# Mutating a minibinder against an ImmA/IrrE family metallo-endopeptidase

The target is an ImmA/IrrE family metallo-endopeptidase from Acidimicrobiales, possibly a single domain of it.

Target sequence: MAAWNPWRALRAMDVDLWFAALGGPRGLWTRTGGRDEILLEETLGRRERREVLAHELVHVERGIGWPLATAATMQLEEDRVWRVALRRLAPPAEVRAFLVRRATVGPVSVADLAEEFDLTIQGAERVAHLLSLEVGVVHPEAMEPERHPDR

Starting binder sequence: MRVRIRRRIRIRATSPERALRLARLLQRLVYELRRNLEVVNPRITIEVDGDNYTAVLEYEVVVDDDD

Predicted structure:
């Protein structure tokens, strides 16, 4: 089976997709009357749009609506949704296999992860961070020090 | 000095039911905008012109110009 693709996943779901200039937010999802609507920022580049769409599709699958009781609860759900979405775009087993394969050549950078898994630099940084928390092994040259784990 | 910047978002729907659902989506957009911006006077409407239904969000952002 081909790698998971959010555009293919979207086509298999009964979800409406819209684009507009959002003024800050990059993607939103709502469910009203059992119908799902996703709105994406129209100026996103290809990789970022792919990541944001994957994020919104995880919201659709989890079905945890808006608003939640507190801002803290909403942030926890957002963090969980990002983790799930990124694990689909860059499955941990495939990331580990890539790192093992590249270890015989030299250091692996965040840019190398981004190219391998078709991610933005920021997405690849997040993938590396998530993997380091679980298994503790990724040292990309451009990896920034962790500032705030609950962001 | 504080300045107000008007913003307007229009999304043309293919049915009145979709326009109503888009209005709910625009309500969420206001909430998300307010996380980082001072948004005032938000207004969500559905404009009807013949068979065309458009969900519209209008709002103002208050910005300090001492940056």
């Amino acid at each position: 089976m081909a790698a998971w693709n959010p555009w293919r996943a979207l086509r298999a779901m009964d979800v409406d997709l819209w684009f507009a200039a959002l003024g800050g937010p990059r993607g939103l999802w709502t469910r009203t009357g059992g119908r799902d609507e996703i709105l994406l920022e129209e100026t996103l580049g290809r990789r970022e749009r792919r990541e944001v769409l994957a994020h919104e599709l995880v919201h659709v699958e989890r079905g945890i609506g808006w608003p939640l009781a507190t801002a803290a609860t909403m942030q926890l759900e957002e963090d969980r949704v990002w983790r799930v979405a990124l694990r689909r775009l860059a499955p941990p087993a495939e990331v580990r296999a890539f790192l093992v394969r590249r270890a015989t050549v030299g250091p692996v950078s965040v840019a190398d992860l981004a190219e391998e898994f078709d991610l933005t630099i920021q997405g690849a940084e997040r993938v590396a961070h998530l993997l380091s928390l679980e298994v503790g092994v990724v040292h990309p040259e451009a990896m920034e020090p962790e500032r705030h784990p609950d962001r | 000095m504080r300045v107000r910047i008007r913003r307007r978002i229009r999304i043309r729907a293919t049915s009145p039911e979709r326009a109503l659902r888009l209005a709910r989506l625009l309500q969420r957009l206001v909430y998300e905008l307010r996380r980082n911006l001072e948004v005032v006077n938000p207004r969500i409407t559905i404009e009807v012109d013949g068979d065309n239904y458009t969900a519209v969000l209008e709002y103002e952002v208050v910005v300090d110009d001492d940056d």

All structures here are computed, as is every verdict on whether binding rises, falls or holds; nothing is measured.

## Leu37 to Gln

Is Leu37 to Gln, in a binder loop, an upgrade over the starting sequence?

Prediction: No, it is a sideways move. Leucine only grazes target Gly23, whereas glutamine hydrogen-bonds to its backbone. The gain may be offset because water competes for the same polar groups. The starting binder remains the parent sequence.

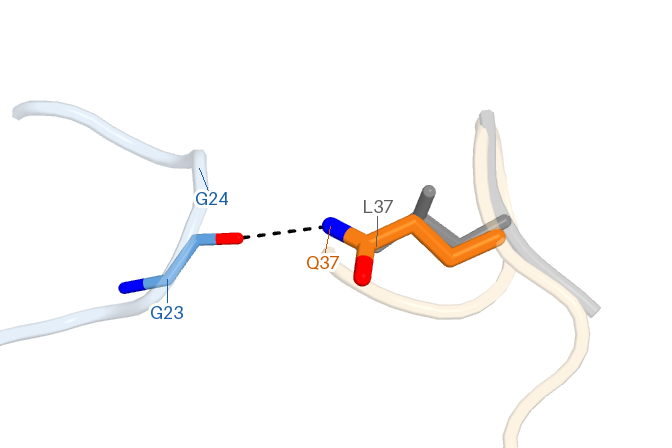
Leu37 to Gln near target Gly23 and Gly24, with the old side chain gray, the new one orange and target residues blue. Throughout, dashed lines are the polar contacts of just the one model drawn; a bond that most other predictions lack is treated as absent in the text.

## Asn36 to Thr

After Asn36 to Thr, does the binder hold the target more or less avidly?

Prediction: Apparently neither. This loop position makes no lasting contact with the target as either residue, and the mutation is not kept.

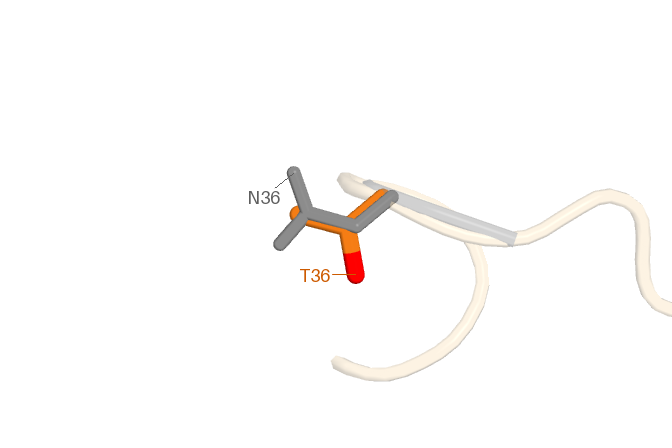
Asn36 to Thr, with no target residue near enough to draw.

## Ile11 to Gly

What happens to binding when the binder carries Ile11 to Gly?

Prediction: It probably deteriorates sharply, and the mutant cannot be placed reliably on the target. From the binder's first strand, Ile11 rests against target Trp18, Ala20 and Leu39. Glycine has no side chain to cover this hydrophobic patch and may also loosen the strand. Isoleucine stays.

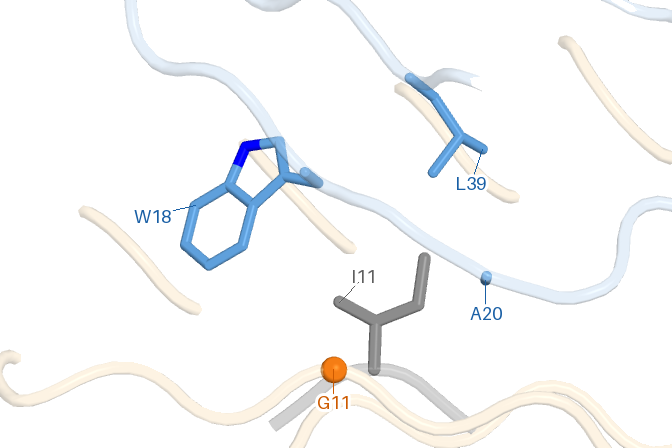
Ile11 to Gly beside target Trp18, Ala20 and Leu39.

## Glu38 to Asp

Is Glu38 to Asp harmful or helpful to the complex?

Prediction: Roughly neutral. The mutation shortens a binder loop side chain while preserving its charge, and neither version engages the target consistently. The parent sequence stands.

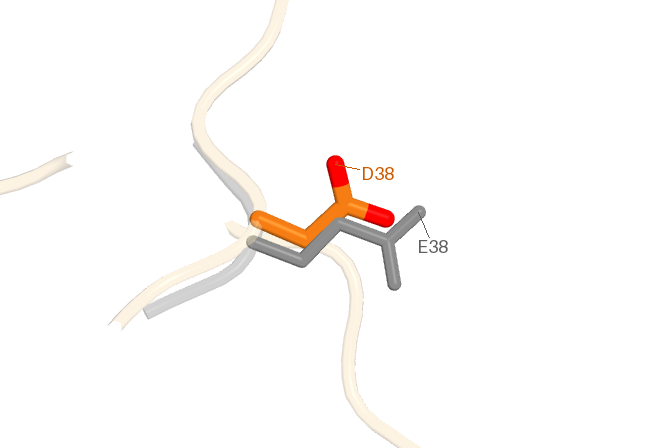
Glu38 to Asp, with no target residue within drawing range.

## Arg24 to Val

Does Arg24 to Val improve on the parent sequence?

Prediction: Yes, it is an upgrade. Arg24, in the binder's first helix, brushes target Thr30 and Thr32; valine brushes only Thr32. Binder Arg18 also settles against target Asp16, already its salt-bridge partner. These small changes hardly explain the gain, though shedding a flexible, charged side chain with little to do may help. This mutant becomes the parent sequence.

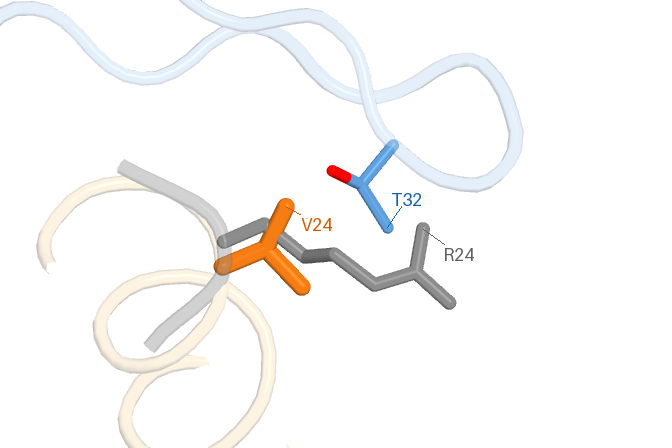
Arg24 to Val next to target Thr32.

## Arg12 to Ala, Leu22 to Ile and Leu25 to Glu

With Arg12 to Ala, Leu22 to Ile and Leu25 to Glu, is the target bound more or less avidly?

Prediction: Far less avidly, it seems, and no dependable binding arrangement emerges. In the parent sequence, Arg12 on the strand skims target Trp18, and Leu22 on the helix leans against it. Binder Leu25 covers target Leu28, Thr30, Glu37 and Leu39. Glutamate there would put a negative charge beside two leucines and another glutamate, a plausible cause, although three simultaneous mutations leave the blame uncertain. All are discarded.

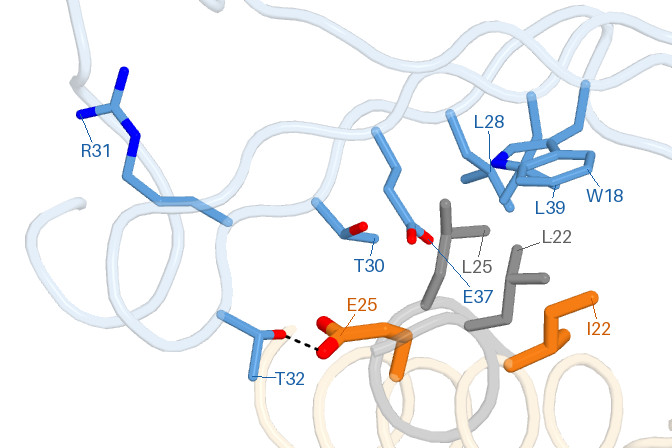
Leu25 to Glu and Leu22 to Ile, with target Trp18, Leu28, Thr30, Arg31, Thr32, Glu37 and Leu39.

## Leu25 to Ser, Tyr31 to Phe and Leu33 to Phe

How does binding respond to Leu25 to Ser, Tyr31 to Phe and Leu33 to Phe?

Prediction: It probably deteriorates greatly, leaving no trustworthy model of the complex. All three positions lie in the binder's first helix. Serine brings a polar hydroxyl to the partly hydrophobic site around target Leu28 and Leu39. Tyr31, which lies against target Trp66 and Met74, loses its hydroxyl, and Leu33, against target Gly23 and Pro25, gives way to a bulkier ring. Any of these could contribute, and none is kept.

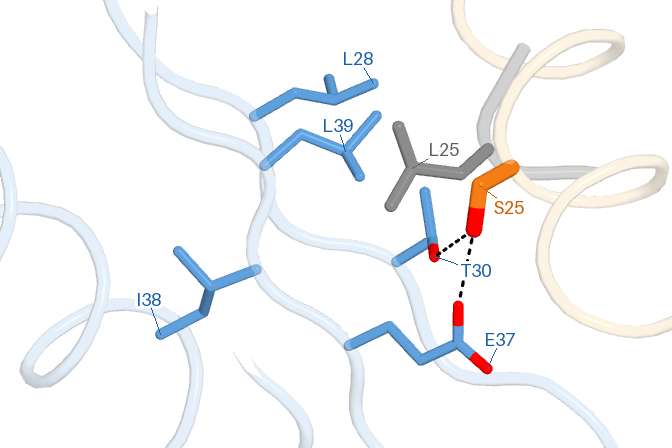
Leu25 to Ser among target Leu28, Thr30, Glu37, Ile38 and Leu39.

## Leu22 to Ala, Leu33 to Ala and Arg35 to Glu

Do Leu22 to Ala, Leu33 to Ala and Arg35 to Glu together harm or help the complex?

Prediction: They are very harmful. Binder Ala22 still reaches target Trp18, but Ala33 loses leucine's hold on target Gly23 and Pro25, and Glu35 gives up arginine's faint touch on target Met74. The binder shifts, bringing its Arg21 and Leu25 onto target Trp18 and its Glu32 onto target Trp66, while Arg21 leaves target Thr32. Trimming two leucines may remove the packing that positions the helix, though the charge reversal could also matter. The parent sequence is retained.

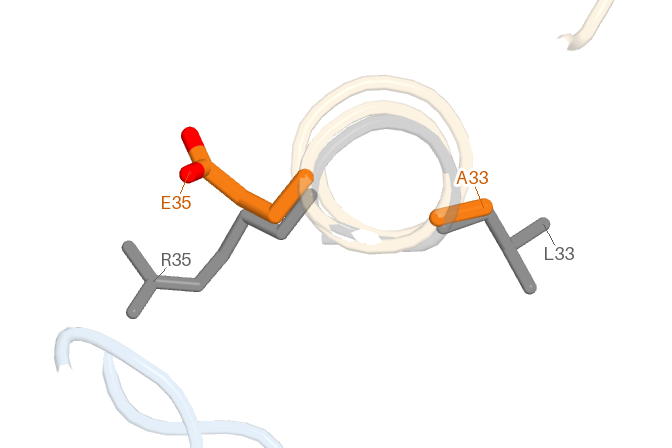
Leu33 to Ala and Arg35 to Glu, with the old binder laid onto the new pose and no target residue close enough to draw.

## Val24 to Pro, Leu29 to Phe and Leu33 to Ile

Is the combination of Val24 to Pro, Leu29 to Phe and Leu33 to Ile an upgrade?

Prediction: No, it is a downgrade. Pro24 sits more snugly against target Thr32, and Phe29 keeps leucine's contacts with target Leu22, Pro25 and Leu28. Ile33 holds target Pro25 but loses Gly23. Elsewhere, binder Ile9 gains target Leu22, while binder Arg18 stops packing against target Asp16, and binder Arg21 against target Thr32 and Glu37. A proline within the helix may distort it and displace those arginines, but its effect is not isolated. The mutant is dropped.

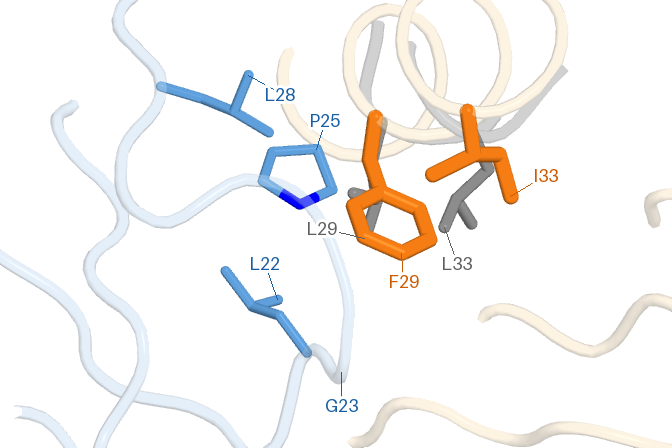
Leu29 to Phe and Leu33 to Ile beside target Leu22, Gly23, Pro25 and Leu28.

## Arg18 to Lys

Does Arg18 to Lys make binding more or less avid?

Prediction: Binding looks unchanged. Like arginine, lysine at this helix position lies against target Asp16 and Trp18 and forms a salt bridge with Asp16. It avoids arginine's close approach to the like charge of target Arg35, with no evident benefit. Arg18 stays for now.

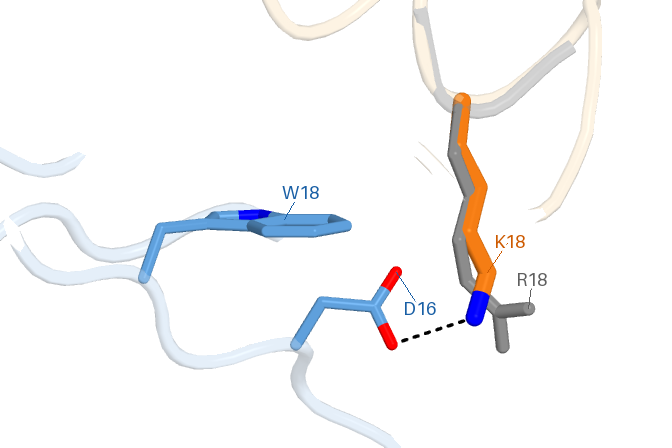
Arg18 to Lys beside target Asp16 and Trp18.

## Arg18 to Pro, Ala23 to Val and Leu37 to Gln

What becomes of binding with Arg18 to Pro, Ala23 to Val and Leu37 to Gln?

Prediction: It probably improves. Pro18 keeps the contact with target Trp18 while giving up both the salt bridge to target Asp16 and the proximity to target Arg35. Binder Ala13 now meets Trp18 too. Val23, like the alanine before it, has no regular target partner, and Gln37 again hydrogen-bonds to the backbone of target Gly23.

Closer nonpolar packing around the tryptophan is a reasonable explanation. Gln37 was neutral alone in the starting binder, but credit cannot be assigned within this trio. All three enter the parent sequence.

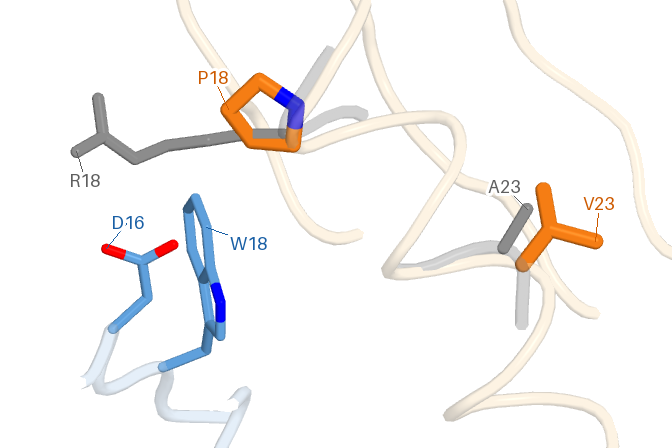
Arg18 to Pro and Ala23 to Val, with target Asp16 and Trp18.

## Arg21 to Tyr, Leu25 to Val and Arg35 to Lys

Are Arg21 to Tyr, Leu25 to Val and Arg35 to Lys harmful or helpful?

Prediction: Severely harmful, with no convincing placement of the binder. In the parent sequence, Arg21 reaches from the helix to form salt bridges with target Asp16 and Glu37, and lies against target Thr32, Arg35 and Glu37. Tyrosine cannot supply that charge. Valine at 25, facing target Leu28 and Leu39, is less suited to a helix than leucine, while binder Arg35 has only a glancing contact with target Gln75 to lose. The missing salt bridges are a likely but unproven cause. The mutant is set aside.

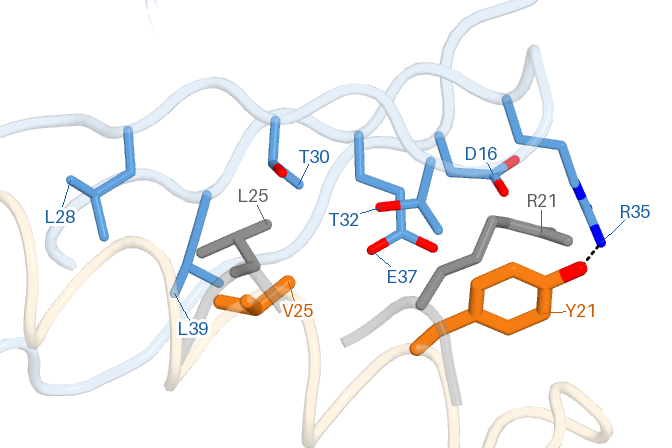
Arg21 to Tyr and Leu25 to Val, with target Asp16, Leu28, Thr30, Thr32, Arg35, Glu37 and Leu39.

## Arg21 to Asn

Is Arg21 to Asn an upgrade over the parent sequence?

Prediction: No, it is a steep downgrade, and the binder's position becomes uncertain. Asparagine is short and neutral, so it cannot reproduce the salt bridges to target Asp16 and Glu37. This single mutation suggests that arginine's reach and charge outweigh any repulsion from target Arg35, and that losing them could also account for the tyrosine mutant. Arg21 stays.

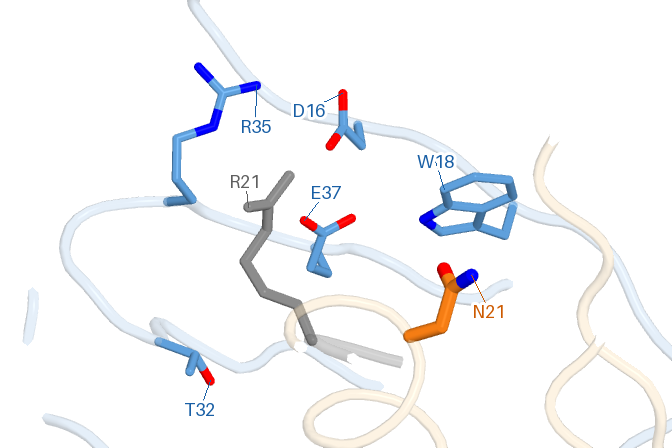
Arg21 to Asn, with the mutant laid onto the parent's pose beside target Asp16, Trp18, Thr32, Arg35 and Glu37.

## Arg28 to Asn, Tyr31 to Leu and Arg35 to Val

After Arg28 to Asn, Tyr31 to Leu and Arg35 to Val, does the binder bind more or less avidly?

Prediction: Much less avidly, it appears. Binder Arg28 stretches across target Leu28, Thr30 and Trp66 and hydrogen-bonds to the backbone of target Trp29. Asparagine keeps Trp66 and hydrogen-bonds to Thr30, but loses Leu28 and the backbone bond. Leu31 retains target Trp66 without reaching Met74, and Val35 has no stable partner.

Binder Ile9, Val24 and Glu32 gain some packing, while binder Ile11, Arg21 and Leu29 each lose some. Shorter side chains at 28 and 31 may cover the Trp66 region too poorly, though their effects cannot be separated. None of the mutations is carried forward.

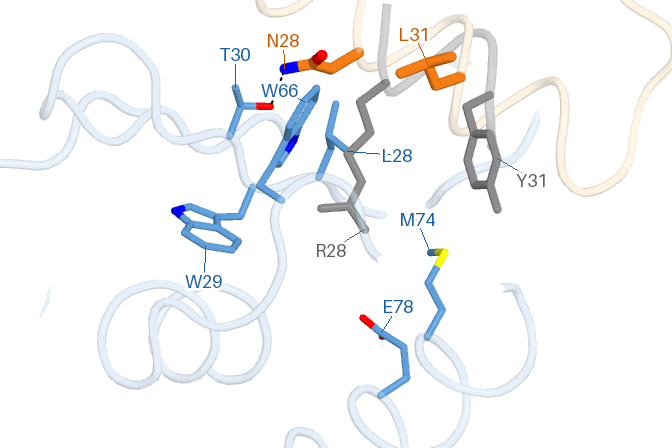
Arg28 to Asn and Tyr31 to Leu, with target Leu28, Trp29, Thr30, Trp66, Met74 and Glu78.

## Leu25 to Ala

What happens to binding when the binder carries Leu25 to Ala?

Prediction: It probably improves. Of leucine's partners, target Leu28, Thr30, Glu37 and Leu39, alanine keeps only Leu39. Binder Glu32 also loses target Leu28, but binder Ile9 now packs against target Leu22 and binder Val24 against target Thr32.

A small, nonpolar, helix-favoring residue may let the binder seat itself better. That is compatible with the earlier losses involving charged glutamate, polar serine and branched valine, each of which came with other mutations. This mutant becomes the parent sequence.

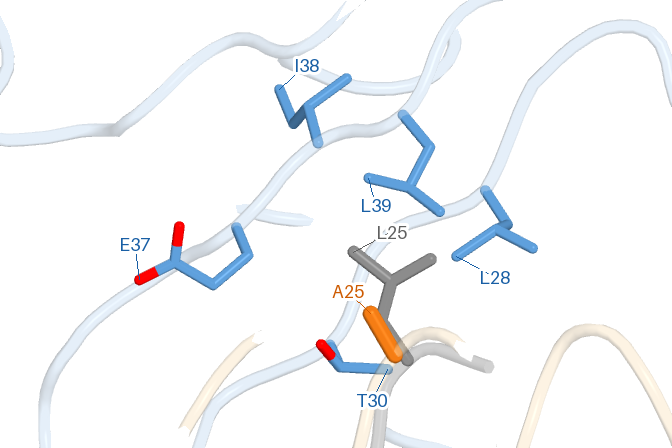
Leu25 to Ala among target Leu28, Thr30, Glu37, Ile38 and Leu39.

## Ile5 to Val, Pro18 to Lys and Asp65 to Ala

Do Ile5 to Val, Pro18 to Lys and Asp65 to Ala help or harm the complex?

Prediction: Neither; they are roughly neutral. Binder positions 5, in the first strand, and 65, in a loop, have no persistent target contact before or after. Lys18 keeps target Trp18 and restores a salt bridge with target Asp16, yet brings no net gain, suggesting that this bridge is optional. The parent sequence is unchanged.

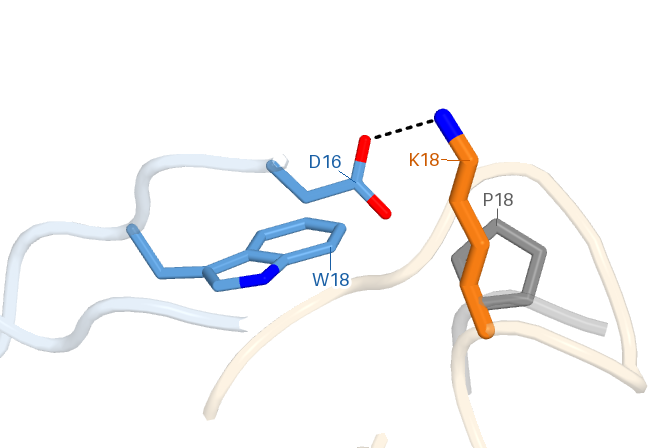
Pro18 to Lys beside target Asp16 and Trp18.

## Asn36 to Thr in the current parent sequence

Is Asn36 to Thr an upgrade in this background?

Prediction: No, it is another sideways move. The binder loop residue still finds no steady partner on the target, and asparagine stays.

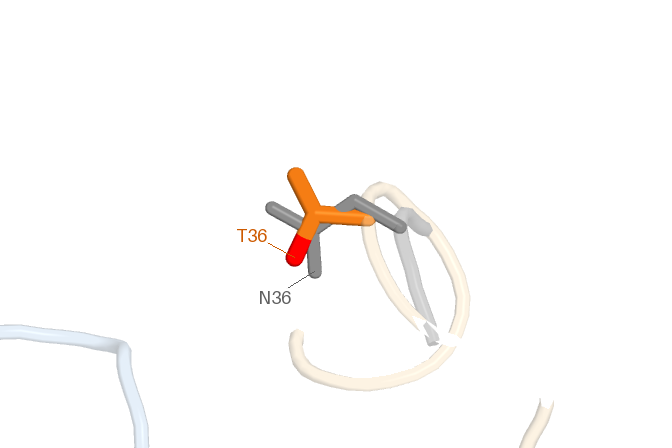
Asn36 to Thr, with no target residue nearby to draw.

## What this target wants from a binder

The best design carries Arg18 to Pro, Ala23 to Val, Arg24 to Val, Leu25 to Ala and Leu37 to Gln. It is predicted to bind far better than the starting binder, with a confidently modelled interface.

Final sequence: MRVRIRRRIRIRATSPEPALRLVVALQRLVYELRRNQEVVNPRITIEVDGDNYTAVLEYEVVVDDDD

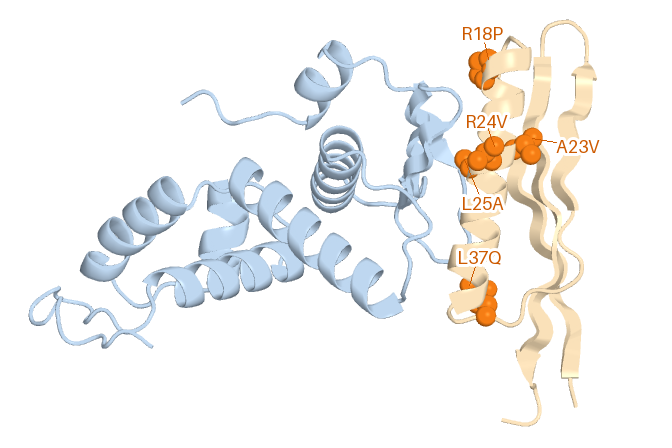
The final complex, with the target pale blue, the binder pale orange and side chains that differ from the start as orange spheres.

The predictions most clearly favor two binder anchors: hydrophobic Ile11 against target Trp18, Ala20 and Leu39, and long, positive Arg21 bridging target Asp16 and Glu37. They also favor compact nonpolar residues along the helix, with Val24 at target Thr32 and Ala25 at target Leu39. Binder Ala13, Pro18 and Leu22 gather around target Trp18, and position 18 tolerates lysine as well.

With less certainty, since the evidence comes from combined mutations, they favor keeping Arg28 for its reach to the backbone of target Trp29, Tyr31 against target Trp66 and Met74, and leucines at 29 and 33 around target Pro25. The substitutions tried at binder loop positions 36 to 38 make little difference alone.

The predictions argue against stripping the side chain from position 11 or the charge from position 21. More tentatively, they discourage polar or charged residues at 25, proline at 24, and shrinking 28, 31 or 33.